# Side chain by side chain: a minibinder for RadA

The target is the DNA repair protein RadA from Chloroflexota, possibly a single domain of it.

Target sequence: MITSIEPKVGSWLLLVGPRSINTTMLTAIARLGEHGALRVLDGGNRFNAYTVARAARGRPEVLNRITVSRAFTCYQVLSLLESTPAIQVPFVVLDMLSTFYDEAVQLGERKRILRACIEHLRRLERLAGGAVSIHPPAVPSPAAQELWELLRASAADTYFVESIAPAPEPLRLF

Starting binder sequence: MKKKKFKDLEEFMEFFREGKLEKDVEYEFPVGNYTVIFRPKKKKDKFIALFLYILLKLLAEEQ

Folding the sequences together gives this model.
Amino acid sequence: MITSIEPKVGSWLLLVGPRSINTTMLTAIARLGEHGALRVLDGGNRFNAYTVARAARGRPEVLNRITVSRAFTCYQVLSLLESTPAIQVPFVVLDMLSTFYDEAVQLGERKRILRACIEHLRRLERLAGGAVSIHPPAVPSPAAQELWELLRASAADTYFVESIAPAPEPLRLF
Amino acid sequence: MKKKKFKDLEEFMEFFREGKLEKDVEYEFPVGNYTVIFRPKKKKDKFIALFLYILLKLLAEEQ
């Protein structure tokens, strides 16, 4: 299909890091709000309105540019992504896999839901750039590895942030 | 797979701005109290560049 108007094509990055960077992530979200509208989908109870408001102190218009929706189950993560329109507004998904680590849902179903989420991330990225963050589970598992690999394969870039530890090597994720 | 280490964030950012990042190369550099490891697949999006600049700068300022 050839048209005289082509939609802006974006992509999204995958950020893998310790939960300790969450305040910095929220500060970054506030700074991004200075540049335009931003959609935040909180998949792991990471969003703190006080932290963002403090980072945006003196610029109340930033708070009006940031929309936030929360999911508390992997089904709700899919529901949020399904209901998010494909428009030219960047998106940030915080701690996307947090609810997918819940083993009360069978792995096959969690993978089906994640693949559907990835299809919606692909839908959204056609018109806007984005970022998706995850934090490794406390206990590594083959299931968590499978979920991670599905998500990683769909990302444009992956960044790992590792705390400098007293041990001789950085922590290995998954 | 090749690995490349940078001395600091500024060295990485200069390399990044010059468009020299290669697919299937692992890049490593310190940022404040963190080590950042990056394995690019594609580099195309202005939002990603802005997000990374802001985030990495803020991580460098954590203390």

Every structure and binding outcome here is computed, and none has been measured.

1. What happens with histidine in place of Phe51 and isoleucine in place of Leu59? Both lie on the binder's second helix, Phe51 against the target's Leu13, Met25, Leu32 and Ala131, and Leu59 against its Ile21, Thr24 and Val161. Result: predicted binding is much weaker, and no reliable complex emerges. A polar ring probably suits this greasy patch poorly, though the branched isoleucine may share the blame.

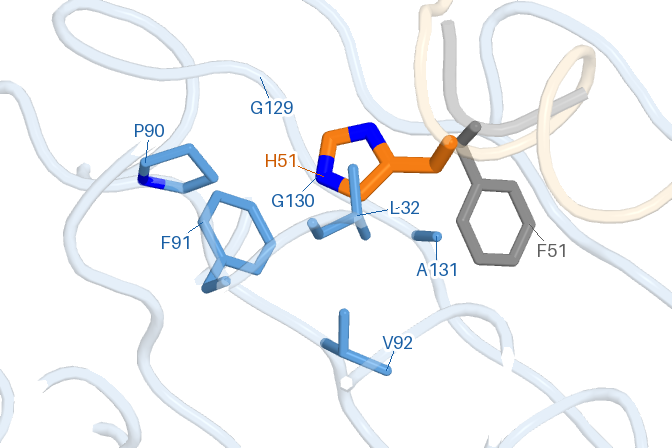
Histidine (orange) in place of Phe51 (gray), with target residues in blue, including Leu32, Val92 and Ala131. These views use one predicted model apiece and draw its polar contacts as dashes; the discussion ignores those that don't recur across predictions.

2. How does the binder fare with asparagine in place of Tyr34? This residue on its third strand rests against the target's Ile21, Val161, Glu162 and Ser163. Result: predicted binding is reduced. Asparagine reaches only Glu162, suggesting that it takes a larger side chain to span the target's helix and strand here.

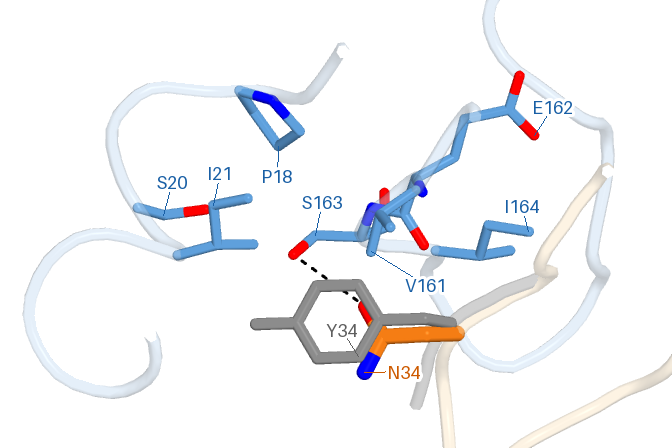
Asparagine in place of Tyr34, near the target's Ile21, Val161, Glu162 and Ser163.

3. What about tyrosine in place of Asp45? In the binder's loop between strand and helix, the aspartate touches the target's Gly10 and hydrogen bonds to the backbone of its Ser11. Result: the substitution is predicted to be strongly deleterious, leaving the binder without a dependable placement. The ring may be too bulky so close to the target's backbone, and it cannot mimic a short carboxylate.

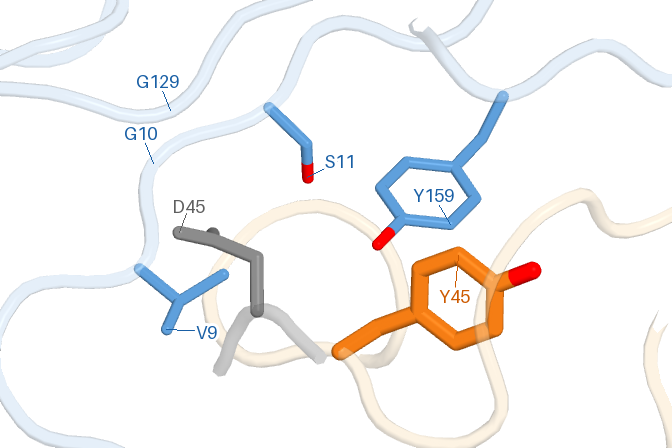
Tyrosine in place of Asp45, near the target's Gly10, Ser11 and Gly129.

4. What follows from glutamate in place of Phe38 and glutamine in place of Leu59? The strand residue Phe38 lies against the target's Asp157 and Tyr159, while Leu59 meets its Ile21, Thr24 and Val161. Result: the pair is expected to hurt badly, and the complex cannot be modelled with confidence. Both substitutions make a hydrophobic contact polar, and glutamate may also repel Asp157, but their effects cannot be separated.

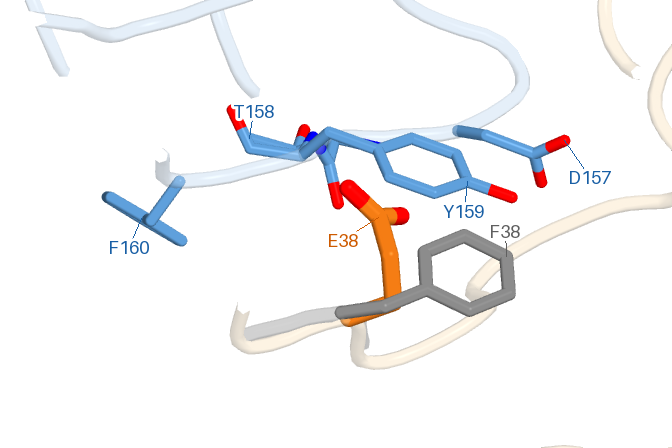
Glutamate in place of Phe38, with the variant laid onto the parent's pose beside the target's Asp157 and Tyr159.

5. Does aspartate in place of Lys41 make a difference? This loop lysine hydrogen bonds to the backbone of the target's Ala153, and its own backbone bonds to the target's Ala156 and Asp157. Result: predicted binding is essentially unchanged, and the parent stays. The Ala153 bond goes but the other bonds survive, which may be why reversing the charge matters so little.

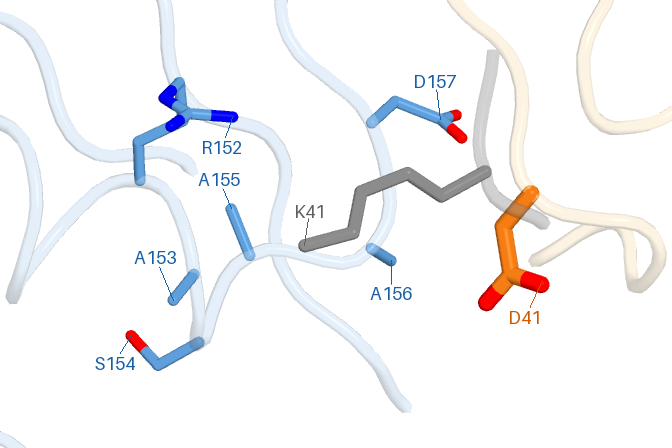
Aspartate in place of Lys41, near the target's Ala153, Ala156 and Asp157.

6. What does proline in place of Lys44 do? The lysine sits in the same binder loop and has no consistent contact with the target. Result: predicted binding is greatly improved, and this design becomes the parent. Proline leans on the target's Tyr159, and the binder repositions: its Ile37 and Arg39 form backbone hydrogen bonds with the target's Glu162 and Phe160, while its Asn33 lets go of the target's Ile164. Proline restricts backbone motion, so it may hold the loop in a useful shape.

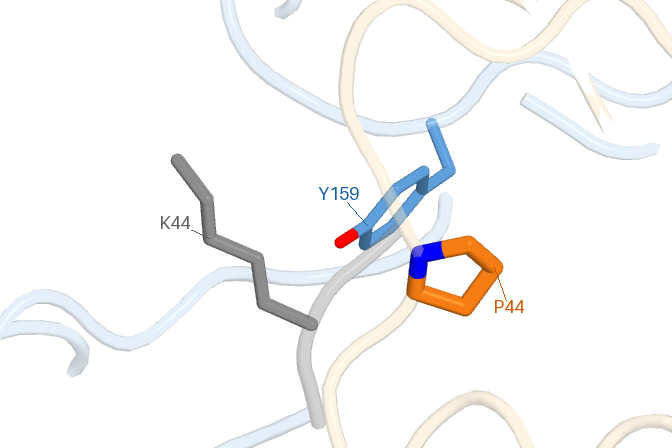
Proline in place of Lys44 beside the target's Tyr159, with the old binder laid onto the new pose.

7. How does tryptophan in place of Phe51 compare? The parent's phenylalanine sits among the target's Leu13, Met25, Leu32 and Ala131. Result: predicted binding is weaker. Tryptophan reaches the target's Ile29 and Val92 but loses Met25. The larger ring probably has to sit differently, so touching more residues need not mean a better fit.

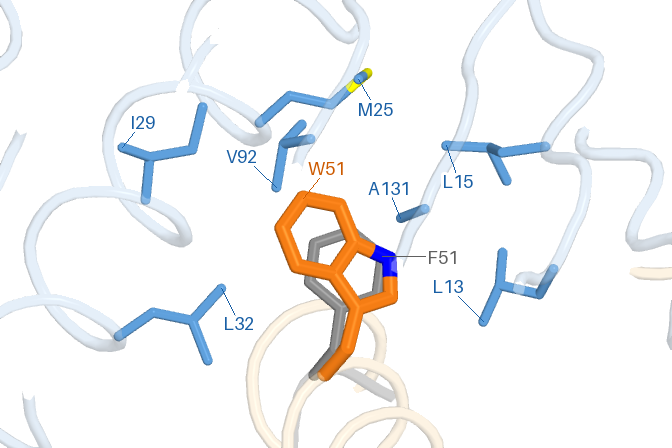
Tryptophan in place of Phe51, among the target's Leu13, Met25, Ile29, Leu32, Val92 and Ala131.

8. What comes of phenylalanine in place of Ile48 and tyrosine in place of Phe51? Near the start of the binder's helix, Ile48 touches the target's Trp12, Leu13 and Tyr159, with Phe51 in its hydrophobic patch a turn away. Result: the combination is predicted to be deleterious. Phe48 lies instead by the target's Pro90, Val92 and Gly129 to Ala131, and Tyr51 loses the target's Leu13 and Met25. The binder moves, giving up the strand bonds gained with Pro44. Crowding or a buried hydroxyl could be responsible.

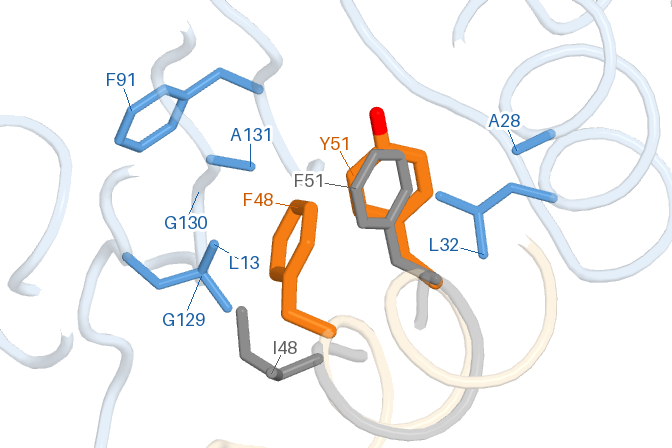
Phenylalanine in place of Ile48 and tyrosine in place of Phe51, near the target's Leu13, Ala28, Leu32 and Ala131.

9. What is the effect of threonine in place of Val36 and asparagine in place of Leu58? The strand valine only grazes the target from Val161 to Ile164, while the helix leucine rests on the target's Thr24, Thr27 and Ala28. Result: predicted binding is reduced. Both new side chains make only faint contact. Asparagine may be too short to cover the target's helix, although threonine could also contribute.

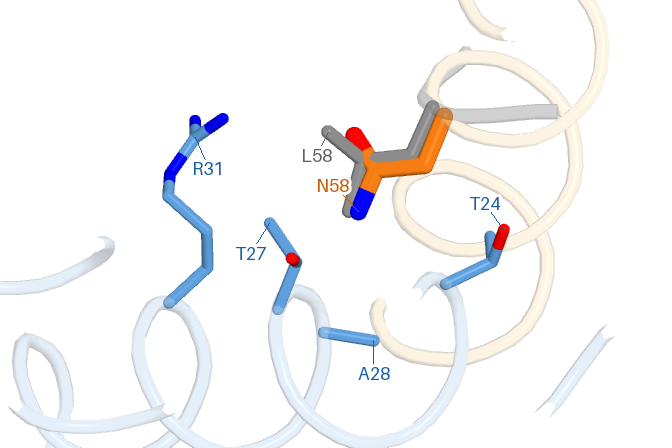
Asparagine in place of Leu58, facing the target's Thr24, Thr27, Ala28 and Arg31.

10. And arginine in place of Ile37, with phenylalanine in place of Leu56? The isoleucine touches the target's Glu162 and pairs with its backbone, whereas the helix leucine makes no lasting target contact. Result: these substitutions are expected to help, and both enter the parent. Arg37 forms a salt bridge with Glu162, lies against the target's Phe160 and bonds to its backbone, while Phe56 meets the target's Tyr159. The binder settles back toward its original strand pairing, and its Arg39 loses a salt bridge to Glu162. Either substitution could account for the gain.

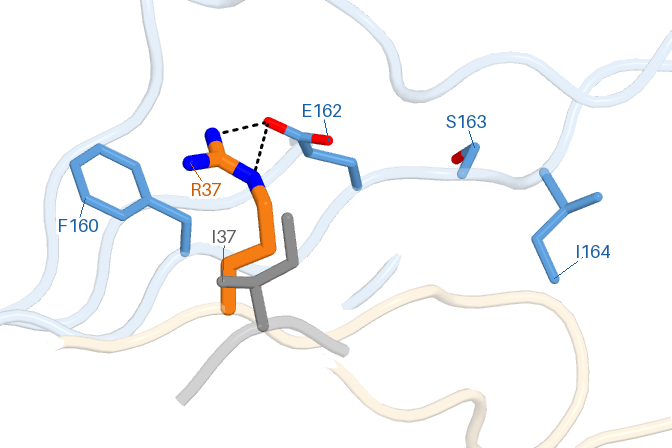
Arginine in place of Ile37, beside the target's Phe160 and Glu162.

11. What happens with leucine in place of Lys41 and alanine in place of Leu55? The lysine now touches the target's Ala156 and Asp157 and bonds to the backbone of its Ala155, while Leu55 reaches from the binder's helix to the target's Leu15 and Met25. Result: predicted binding is sharply reduced. Leu41 keeps only a backbone bond to Asp157, and Ala55 scarcely meets the target. Since position 41 tolerated aspartate, a gap left by alanine is the likelier cause, though this is not isolated.

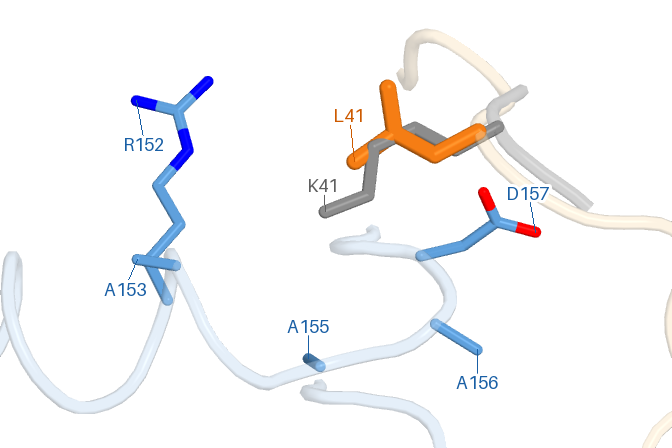
Leucine in place of Lys41, near the target's Ala155, Ala156 and Asp157.

12. Does histidine in place of Ile48 change things? In this parent the isoleucine lies along the target's Ser11, Trp12 and Leu13. Result: the substitution is predicted to be neutral and is not kept. Histidine retains those contacts and adds hydrogen bonds to the backbone of the target's Ser11, Leu13 and Gly130. These may just repay the cost of taking a polar ring out of water.

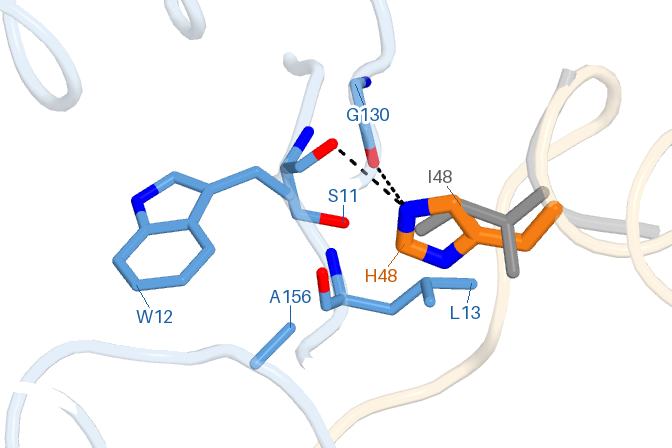
Histidine in place of Ile48, near the target's Ser11, Trp12, Leu13 and Gly130.

13. What about threonine in place of Arg37? The arginine lies against the target's Phe160, pairs with its backbone and forms a salt bridge with the target's Glu162. Result: predicted binding is about the same, so arginine stays. Threonine keeps only the backbone bond. The salt bridge therefore seems dispensable, hinting that Phe56 mattered more in design 10.

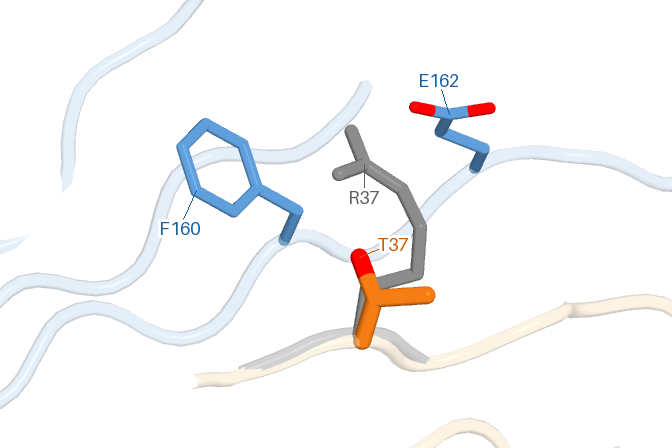
Threonine in place of Arg37, beside the target's Phe160 and Glu162.

14. How do tyrosine in place of Phe56 and lysine in place of Leu58 fare? Phe56 touches the target's Tyr159, and Leu58 covers its Thr24, Thr27 and Ala28. Result: the pair is expected neither to help nor to hurt, and the parent stands. Tyr56 only brushes Tyr159, while Lys58 keeps Thr27 and brings its charge close to the target's like-charged Arg31. Lysine's long carbon chain may partly stand in for leucine, but the contacts do not explain why so little is lost.

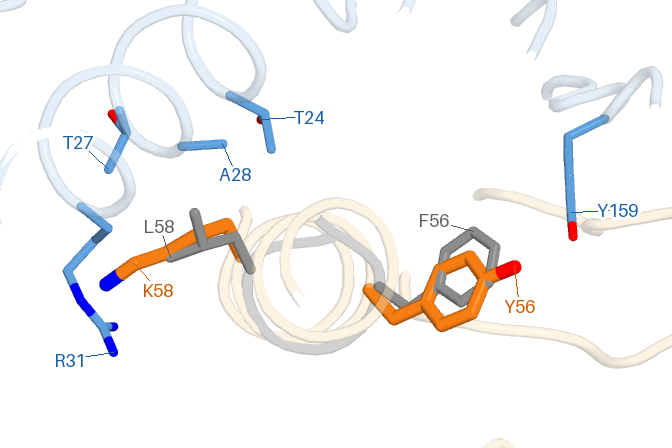
Tyrosine in place of Phe56 and lysine in place of Leu58, near the target's Tyr159, Thr27 and Arg31.

15. What follows from tyrosine in place of Pro40 and leucine in place of Phe47? The strand proline lightly touches the target's Asp157, while Phe47, early in the helix, contacts the target's Leu32, Leu38, Pro90, Gly129 and Gly130. Result: predicted binding is stronger, and both substitutions are carried forward. Tyr40 remains marginal and Leu47 keeps only Pro90. However, the binder's Asp45 now reaches Gly129 and its Ile48 reaches Gly129 and Gly130, both leaving the target's Ser11. The smaller leucine may make room for them, or losing proline may relax the backbone.

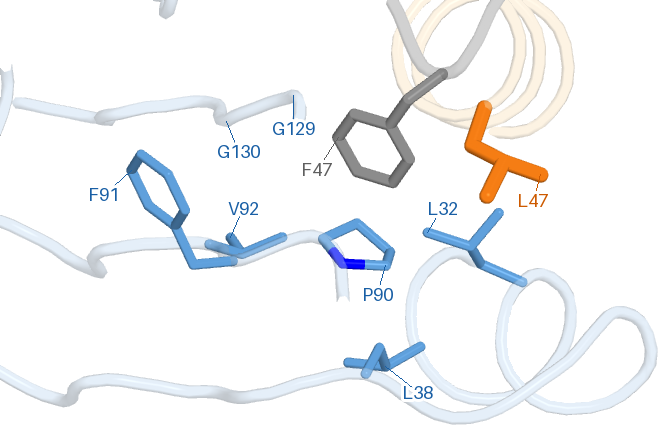
Leucine in place of Phe47, near the target's Leu32, Pro90, Gly129 and Gly130.

16. What do arginine in place of Lys42 and valine in place of Leu55 do? The loop lysine touches the target's Ser11 and Ala156 and bonds through its backbone to the target's Asp157, while Leu55 meets the target's Thr24 and Met25. Result: predicted binding is effectively unchanged, and neither is adopted. Arg42 lies against the target's Val9 and Ala156, and Val55 makes only light contact. Valine may preserve enough hydrophobic bulk, unlike the alanine of design 11, though the partner substitutions differ.

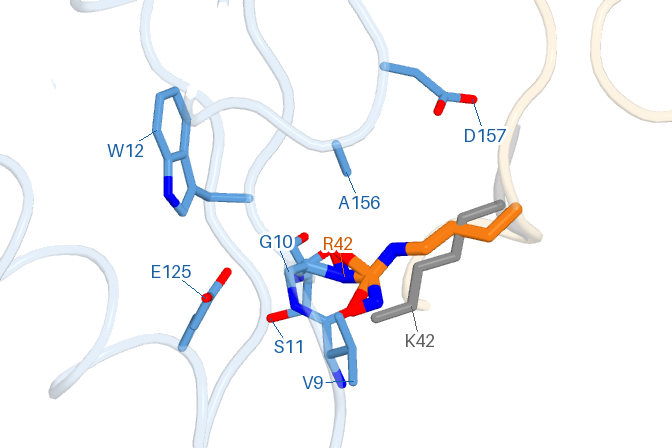
Arginine in place of Lys42, near the target's Val9, Ser11, Ala156 and Asp157.

17. What about valine in place of Arg39, again with arginine in place of Lys42? Arg39, on the binder's strand, skims the target's Asp157 and Thr158, and Lys42 meets its Ser11, Ala156 and Asp157. Result: this design is predicted to be neutral, leaving the parent in place. Valine is just as peripheral, and Arg42 keeps the Ala156 contact and the backbone bond to Asp157. Neither swap appears to disturb anything essential.

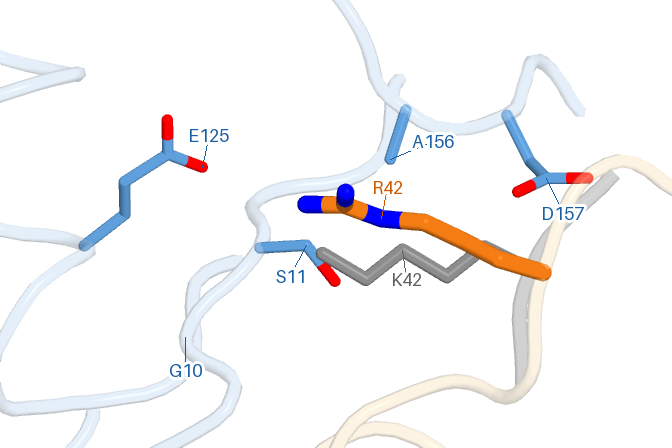
Arginine in place of Lys42, near the target's Gly10, Ser11, Ala156 and Asp157.

18. How does asparagine in place of Lys41 combine with arginine in place of Lys42? Both lysines bond through their backbones to the target's Asp157, and Lys41 sits near the positive charge of the target's Arg152. Result: predicted binding stays about level, and the parent is retained. Asn41 removes the like-charge pairing and bonds to the backbone of the target's Ala156. Both Asp157 bonds persist, again suggesting that this stretch relies mainly on its backbone.

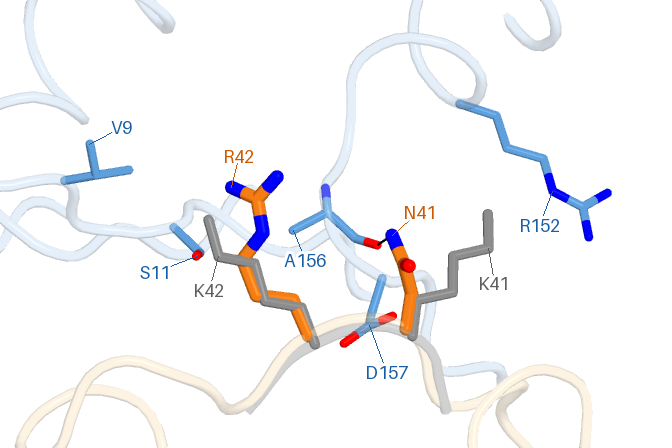
Asparagine in place of Lys41 and arginine in place of Lys42, near the target's Arg152, Ala156 and Asp157.

Design 15 is the best overall, with a confidently modelled interface and predicted binding far stronger than at the start. It carries arginine in place of Ile37, tyrosine in place of Pro40, proline in place of Lys44, leucine in place of Phe47 and phenylalanine in place of Leu56.

Final binder sequence: MKKKKFKDLEEFMEFFREGKLEKDVEYEFPVGNYTVRFRYKKKPDKLIALFLYILFKLLAEEQ

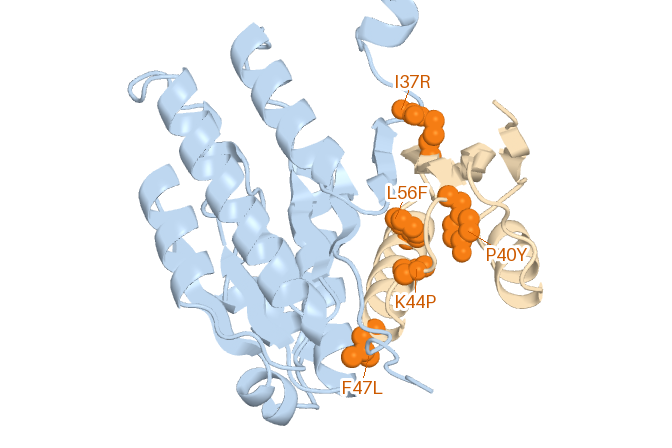
The final complex, with the target in pale blue, the binder in pale orange and the side chains that differ from the start as orange spheres.

For this target, the predictions favor a binder strand paired along the target's Phe160 to Ile164, beside a hydrophobic helix lying across the target's Leu13 and its helix from Ile21 to Leu32. On the binder's strand they favor a large side chain such as tyrosine at 34, and probably phenylalanine at 38. On its helix they favor phenylalanine at 51 and, on evidence from paired substitutions, leucine at 47, leucine or valine at 55, an aromatic ring at 56, a long side chain at 58 and leucine at 59. In the connecting loop, proline at 44 gives the clearest predicted gain.

Binder positions 37, 39, 41 and 42 appear to accept other side chains, and 48 takes histidine as readily as isoleucine. The predictions argue against tyrosine at 45, asparagine at 34 and tryptophan at 51, and less directly against polar rings at 51, a charge at 38 or alanine at 55. Throughout, they favor a good hydrophobic fit and intact backbone pairing over simply adding polar contacts.